Researcher: The target is a Kitasatospora protein containing a polyketide synthase thioesterase domain, and the binder is a nanobody. Both are numbered sequentially, without an antibody scheme.

Target: MRRPSSTGDPMAADPRWLRTFPAVSGQAALQVVCFPPAGGAAGAFATLIDAADPETSVSVAILPGRETRLAEPAATRLDEVADALAARLAAVGIGERSPYVLLGHSLGGLLAHETARRLERVGAPRPLELVTVASPAPDHPGWTRTRRLPPAELMRRLGGIPPELHEVPQLLDHVVRALAADLAMLAGHHCDGAPVPVPLLVLGDPKDPQLPPGALDGWSRFTTAGCEFERVEGGHFPLGAEELCRRLLFRWRSSAAVHR

Starting binder: QWQLVESGGGLVQAGGSLRLSCTASGFDFGALYLGWYRQTAGNEREWVAWIMSEDESIYADSVKGRFTISRDNAKNTVYLQMNSLKPEDTAVYYCAAVNLDTEEGLIYLYWGQGTPVTVSS

Predicted complex (target, then binder):
């Protein structure tokens, strides 16, 4: 992760907010900025990171309470997280040297949209597109209802617990704590309905057990630059599929080449 | 792909000390929870220690005060410092790693190959 200046620029944002997997061949032809689901971090995008070509960089938002920020108290307000992420992206000059996209999964879709709104207000270059995956539209009532689920219920949705961990409940509590904290952060979320001038690509699996029917439809109200909907497979976790990741990367690289 | 490789096991007299190491590769090490289990012949593996953060570790009652778990993220390595060893600590010691794979929605538990520790009376 790079800082903008050795002089300690007072507008420089906290570098802990992004973890960057840089392009192998030097300057990136495309930058992808990923926003994870509740409880997630860089691992939520491992397949995409592995599939990236040598001229693509991938950055992942890292929220307090995980990875390099494990000792920090959890974030309490979504708007402060979006403020910090936008400030960090602006400080590193996102979009000034190469085109970029924003990609958000579930909670990350909401966060990516809130970040895009802030980048627009500060005059940052616009992303080529904002992609949401398995993410209800920002005004969907489920955002506030979802955070009421106990962490054990959410773990059930994530899969079984290996038997060797049954005797170590303190570890399991720690593993689910980041998930619970991110969902609690949504308690103060208030959608003002403002769109962004950024094309949207909205991805979802109709069989996703975590999405009510129609949860994705409202995304068309949150852009002035067009909204495309695409069915994908994989339930709530379609970004685990290498073919989808390669198709997205190819799409974005093709778009980036046109915008040169 | 991924690999967890233990080292540092061996023969030691009761009251002695050993330090076990486990080096991880093929993981995002900063995202792992790391721990140690041990297994005696004919028994199930039992947990020994887990480290959740630099400041938060937990221990099985049988080893509290004698064993210390630590991690060095720069070296992708977790350690188990074993002091005041007893013959009852004789076991094969296994490095363990837990990852929450939010791409697939699963908790994964990974194991090393094991390193034997023998504590002679």
């Amino acid at each position: 992760m790079r800082r903008p200046s050795s002089t300690g620029d007072p507008m420089a944002a906290d570098p802990r907010w992004l973890r960057t997997f840089p392009a192998v061949s030097g300057q990136a032809a495309l930058q992808v900025v990923c926003f994870p689901p509740a409880g997630g971090a860089a691992g939520a995008f491992a397949t995409l990171i592995d599939a990236a070509d040598p001229e693509t960089s991938v950055s992942v938002a890292i929220l307090p309470g995980r990875e390099t920020r494990l000792a920090e108290p959890a974030a309490t307000r979504l708007d402060e997280v979006a403020d910090a992420l936008a400030a960090r992206l602006a400080a590193v000059g996102i979009g000034e040297r190469s085109p970029y996209v924003l990609l958000g999964h579930s909670l990350g879709g909401l966060l990516a949209h809130e970040t895009a709104r802030r980048l627009e207000r500060v005059g940052a270059p616009r992303p080529l597109e904002l992609v949401t995956v398995a993410s209800p539209a920002p005004d969907h009532p489920g955002w506030t209802r979802t955070r009421r689920l106990p962490p054990a219920e959410l773990m059930r949705r994530l899969g079984g617990i290996p038997p060797e961990l049954h005797e170590v409940p303190q570890l399991l509590d720690h593993v689910v704590r980041a998930l619970a904290a991110d969902l609690a952060m949504l308690a103060g979320h208030h959608c003002d309905g403002a769109p962004v001038p950024v094309p949207l690509l909205v991805l979802g699996d109709p069989k996703d057990p975590q999405l009510p029917p129609g949860a994705l439809d409202g995304w068309s109200r949150f852009t002035t630059a067009g909204c495309e909907f695409e069915r994908v497979e994989g339930g709530h976790f379609p970004l685990g599929a290498e073919e989808l990741c390669r198709r997205l990367l190819f799409r974005w690289r093709s778009s980036a080449a046109v915008h040169r | 792909q991924w690999q967890l490789v233990e080292s540092g096991g061996g023969l030691v007299q009761a009251g002695g000390s050993l330090r076990l190491s486990c080096t991880a590769s093929g993981f995002d090490f900063g995202a792992l929870y790391l721990g140690w289990y041990r297994q005696t012949a004919g028994n199930e593996r039992e947990w020994v220690a887990w480290i959740m953060s630099e400041d938060e570790s937990i221990y099985a009652d049988s080893v509290k005060g004698r064993f210390t778990i630590s991690r060095d993220n720069a070296k992708n390595t977790v350690y188990l410092q074993m002091n005041s060893l007893k013959p009852e600590d004789t076991a094969v010691y296994y490095c363990a790693a837990v990852n929450l794979d939010t791409e697939e929605g699963l908790i994964y538990l990974y194991w090393g190959q094991g390193t034997p520790v023998t504590v002679s009376s």

Where does the nanobody sit?

Modeller: Mainly against the target's helices and loops from P162 to V175, with CDR3 reaching toward target A44 and T47. All structures and binding effects here are computed rather than measured, and may be mistaken.

Researcher: Binder S53, in CDR2, has no steady contact. How would binding shift with S53→T?

Modeller: Predicted binding hardly shifts. Threonine meets target L70, but one extra methyl group apparently adds little.

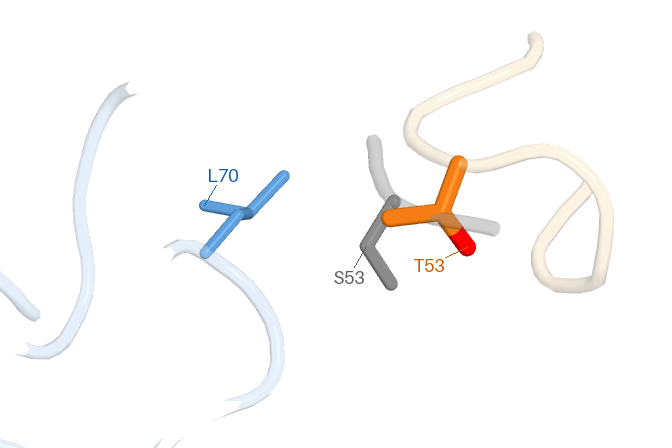
S53→T beside target L70, with the old side chain gray, the new one orange and target residues blue. In every panel, a dashed line is a polar contact in that particular model; the text follows the consensus of the predictions, so the two can differ.

Researcher: In CDR3, N99 has no steady partner and T102 grazes target G43 and A44. Tell me whether combining S53→T, N99→F and T102→V affects binding.

Modeller: It doesn't appear to in the model. The binder repositions, setting F99 against target F237 and V102 against target A38, L179, D182 and L183. Losing binder E56's hydrogen bond to target H174 may offset this packing.

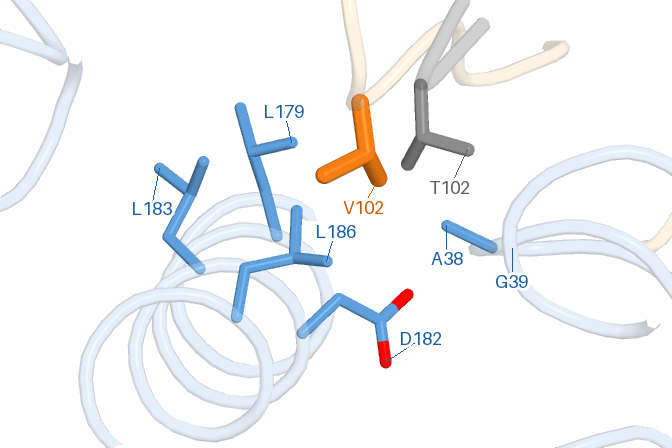
T102→V near target A38, L179, D182 and L183.

Researcher: Y33 in CDR1 and M52 in CDR2 contact target L171 and H174, while E103 in CDR3 hydrogen-bonds to target T47. Do Y33→L, M52→R and E103→L sacrifice binding strength?

Modeller: Yes, much of the predicted strength is lost, and no reliable arrangement emerges. Removing hydrogen-bonding groups and putting a charge beside a leucine could both contribute.

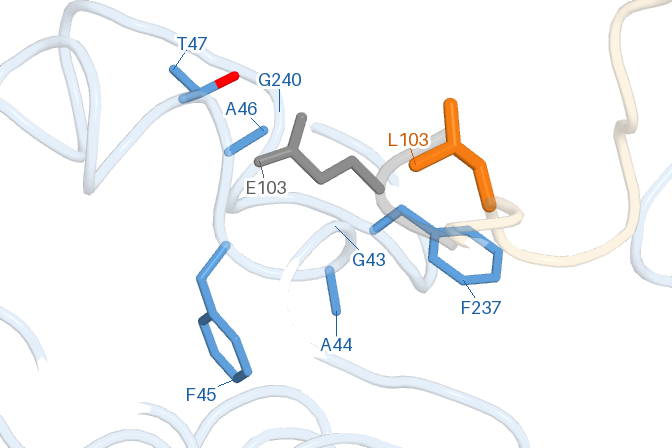
E103→L overlaid on the earlier pose, near target A44, A46 and T47.

Researcher: G30 in CDR1 brushes target E67, W50 in CDR2 covers target L165, V168 and L171, and G105 in CDR3 skims target L158. Do G30→Y, W50→I and G105→F hurt binding?

Modeller: No, predicted binding is essentially unchanged. In a shifted pose, Y30 meets target R19 and A42, and F105 meets target L154, L158 and L183. The smaller I50 loses target L165, so gains and losses may balance.

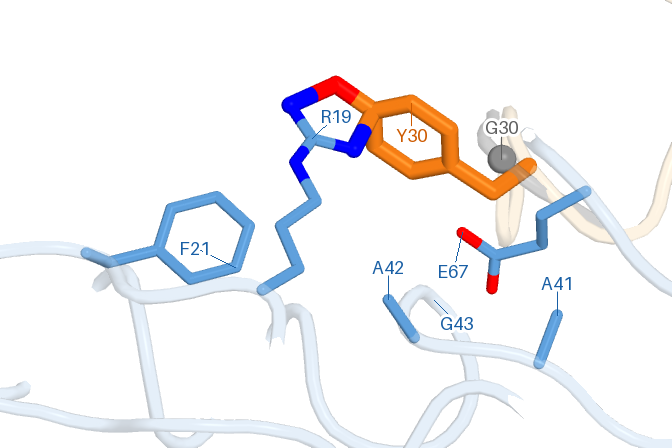
G30→Y near target R19 and A42.

Researcher: I58 in CDR2 rests on target Q170, and V98 in CDR3 on target L165. How would binding shift with I58→Y and V98→I, plus S53→W and E103→W?

Modeller: Modelled binding stays about level, though the pose moves. Y58 hydrogen-bonds to target H174, I98 adds target L171, and W53 lies on target G39 and G40. W103 reaches a target patch of P136, H140, G142, W143 and P212. Binder Y33 loses target H174, perhaps cancelling some benefit.

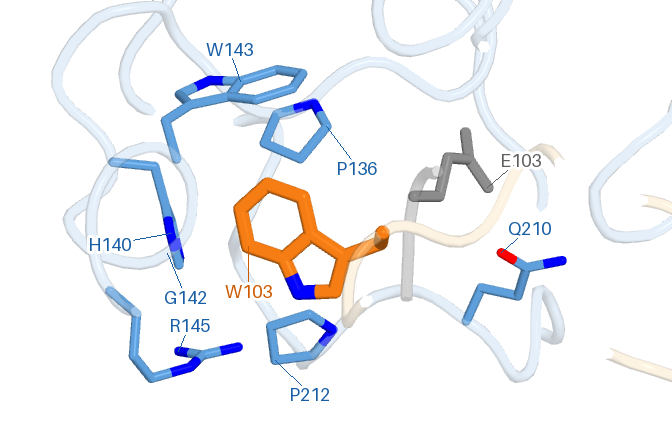
E103→W near target P136, H140, W143 and P212.

Researcher: L109 in CDR3 lies against target P162 and E164. Tell me whether L109→N, with G30→A, M52→G and S53→D, affects binding.

Modeller: It seems to: predicted binding weakens sharply, leaving no trustworthy pose. Stripping hydrophobic side chains from positions 52 and 109 is a plausible cause, though neither substitution is isolated.

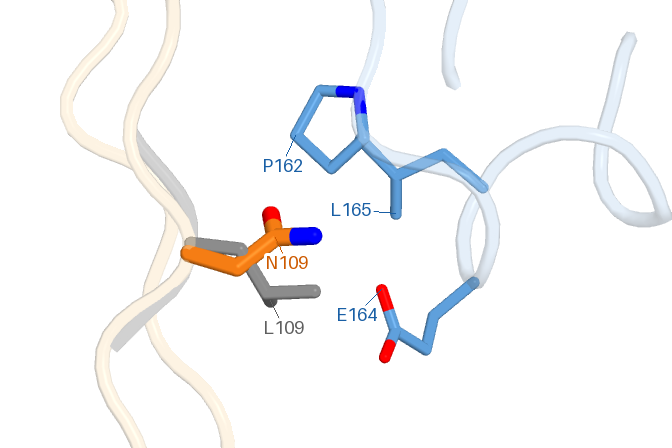
L109→N overlaid on the earlier pose, near target P162, E164 and L165.

Researcher: Do G30→K, M52→N, S53→K and T102→I sacrifice strength? Of these, only M52 is firmly engaged, on target L171 and H174.

Modeller: Yes, computed strength falls steeply, and the binder's placement is uncertain. Short, polar asparagine may cover that leucine poorly, but the other substitutions could also matter.

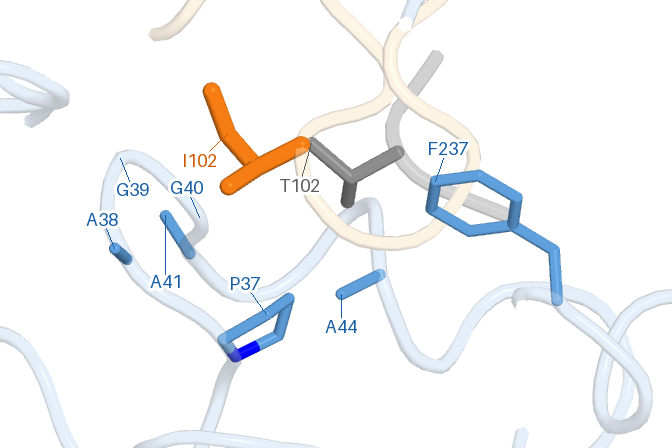
T102→I overlaid on the earlier pose, near target A38, A44 and F237.

Researcher: In CDR3, E104 and L106 lightly touch target L158. Do E104→M and L106→W, with Y33→N and M52→N, hurt binding?

Modeller: Yes, predicted binding suffers badly, with no dependable pose. Two asparagines probably cannot replace the surface that tyrosine and methionine offer target L171 and H174.

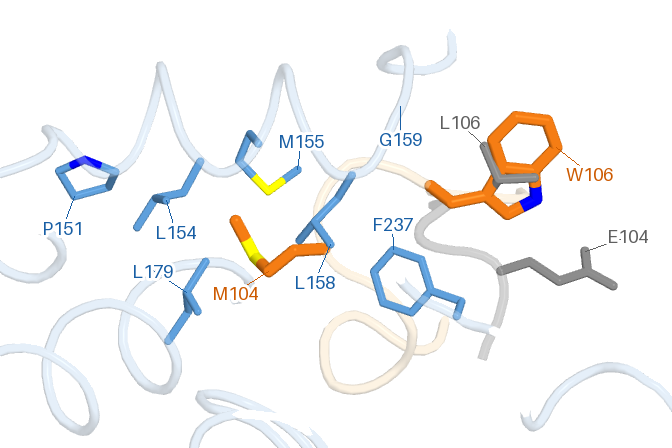
E104→M and L106→W overlaid on the earlier pose, near target L154, L158 and F237.

Researcher: L100 in CDR3 sits on target V175. How would binding shift with L100→I?

Modeller: No real shift is expected. The pose adjusts and isoleucine adds target L179, but these similar side chains seem to serve equally.

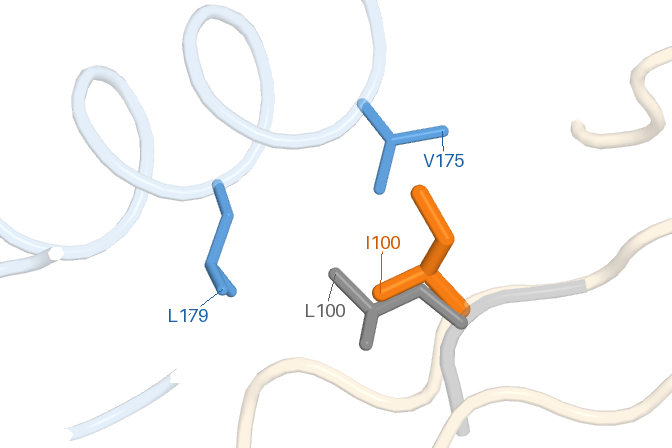
L100→I near target V175 and L179.

Researcher: Tell me whether W50→L, replacing the ring on target L165, V168 and L171, affects binding alongside S53→W and E103→W.

Modeller: It seems to: predicted binding weakens greatly, with no settled pose. Both new tryptophans, and isoleucine at 50, are tolerated in other combinations, so contacts don't explain this. The starting design remains the baseline.

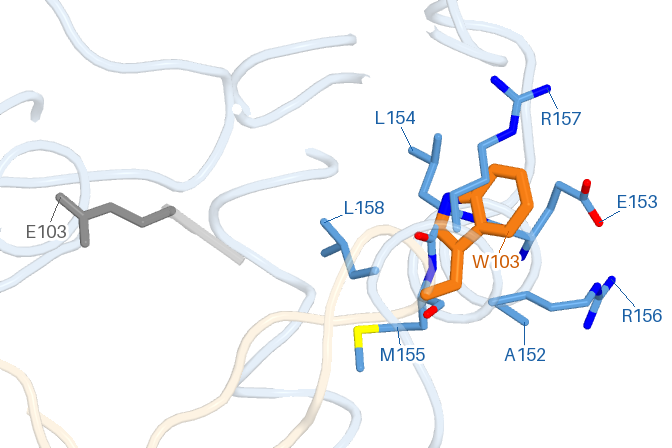
E103→W overlaid on the earlier pose, near target L154, M155 and L158.

Researcher: Do N99→F, T102→V and E103→F sacrifice strength? The first two positions have little contact, while E103 holds target A44, A46 and T47.

Modeller: No, predicted strength improves, and this variant becomes the baseline. In a new pose, F99 meets target F237, V102 meets target A38, L179, D182 and L186, and F103 occupies the patch around target W143, whose rings plausibly suit phenylalanine. Earlier variants reach these surfaces separately without gain, so the combination may matter.

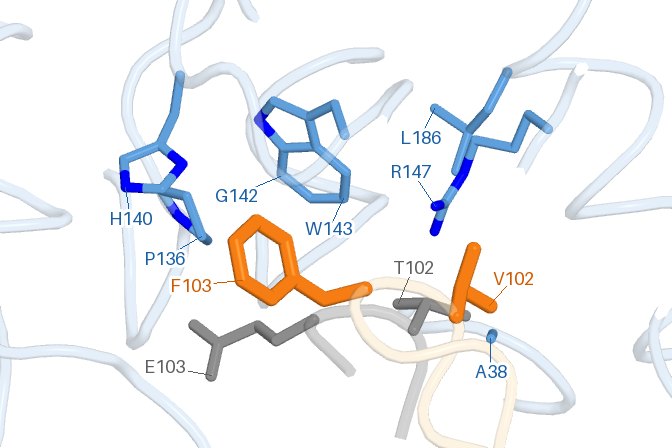
E103→F and T102→V near target A38, H140, W143 and L186.

Researcher: E54 in CDR2 sits near the like-charged target E67. Does E54→V, with the reversions V102→T and F103→E, hurt binding?

Modeller: Yes, it hurts predicted binding. V54 removes the like-charge pairing, but the pose moves, T102 loses target D182 and L186, and E103 trades its patch for a backbone hydrogen bond to target R147. Lost packing probably dominates.

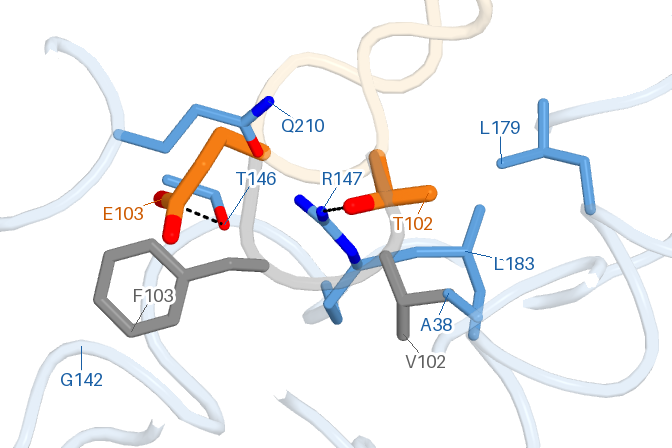
V102→T and F103→E near target A38, R147 and L179.

Researcher: The baseline's E104 forms a salt bridge with target R145. How would binding shift with E104→T?

Modeller: It is predicted to strengthen, so T104 is kept. Threonine only grazes target R145, L158 and Q210, so contacts don't explain the gain. Perhaps partly burying glutamate costs more than its salt bridge repays.

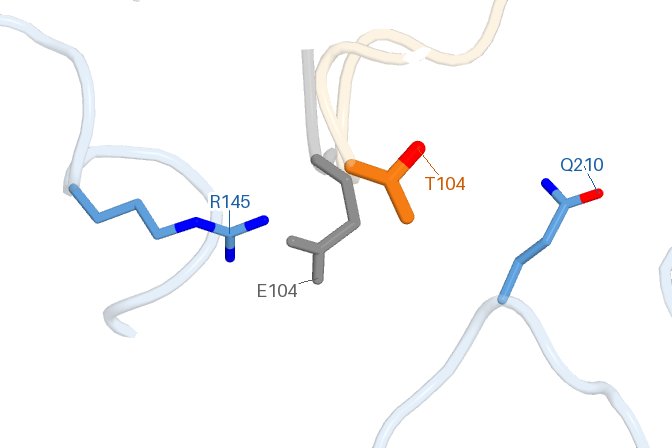
E104→T near target R145 and Q210.

Researcher: Binder E54 remains near target E67, E56 now lacks a steady partner, and G105 skims target M155, L158 and L179. Tell me whether E54→V, E56→N and G105→I affect binding.

Modeller: They seem to: modelled binding weakens, and the baseline stands. I105 reaches target L183, but V54 and N56 make little contact. Binder L100 loses target A178 and binder I107 loses target M155, which may contribute.

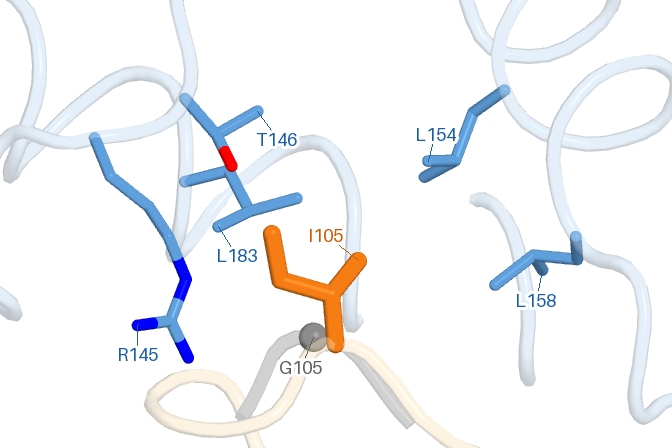
G105→I near target L154, L158 and L183.

Researcher: Binder G30 now brushes target A44, L100 rests on target A178 and L179, and L106 on target L158. Do G30→D, L100→A, G105→I and L106→K sacrifice strength?

Modeller: No, predicted strength improves, and all four are kept. D30 hydrogen-bonds to target G43's backbone, I105 meets target L183, and binder D28 gains a hydrogen bond to target H105. These may outweigh the packing that A100 and K106 give up, though no substitution earns sole credit.

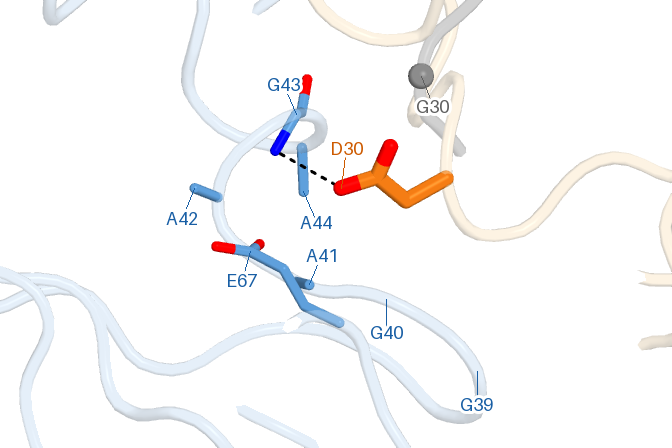
G30→D near target A41, G43 and E67.

Researcher: Which design is best overall?

Modeller: That variant, predicted to bind far better than the start. It carries G30→D, N99→F, L100→A, T102→V, E103→F, E104→T, G105→I and L106→K.

Final binder: QWQLVESGGGLVQAGGSLRLSCTASGFDFDALYLGWYRQTAGNEREWVAWIMSEDESIYADSVKGRFTISRDNAKNTVYLQMNSLKPEDTAVYYCAAVFADVFTIKIYLYWGQGTPVTVSS

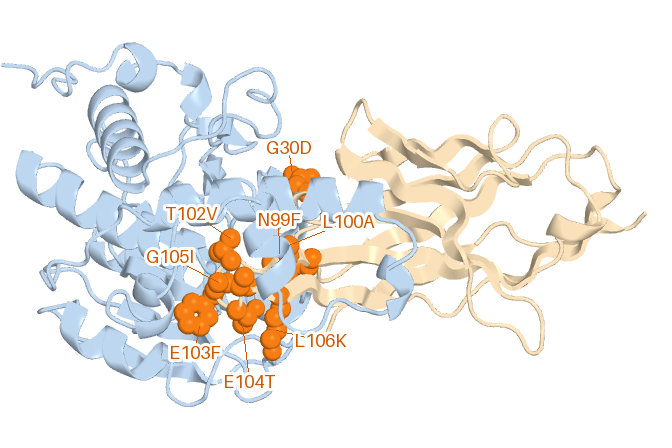
The final complex, with the target pale blue, the binder pale orange and substituted side chains as orange spheres.

Researcher: What does this target want from a binder?

Modeller: The predictions favor aromatic and hydrophobic cover around target L171, from binder Y33, W50 and M52, with Y37, L109 and W111 against target E164. In CDR3 they favor, together, phenylalanine at 99 on target F237, valine at 102 near target L179, and phenylalanine at 103 beside target W143. They prefer neutral threonine to glutamate at 104, while binder aspartates at 28 and 30 supply hydrogen bonds. The predictions argue against making 102 and 103 polar again, and against replacing M52 with glycine or a polar or charged residue. Both variants with E54→V also lose ground, though each of these warnings rests on combined substitutions.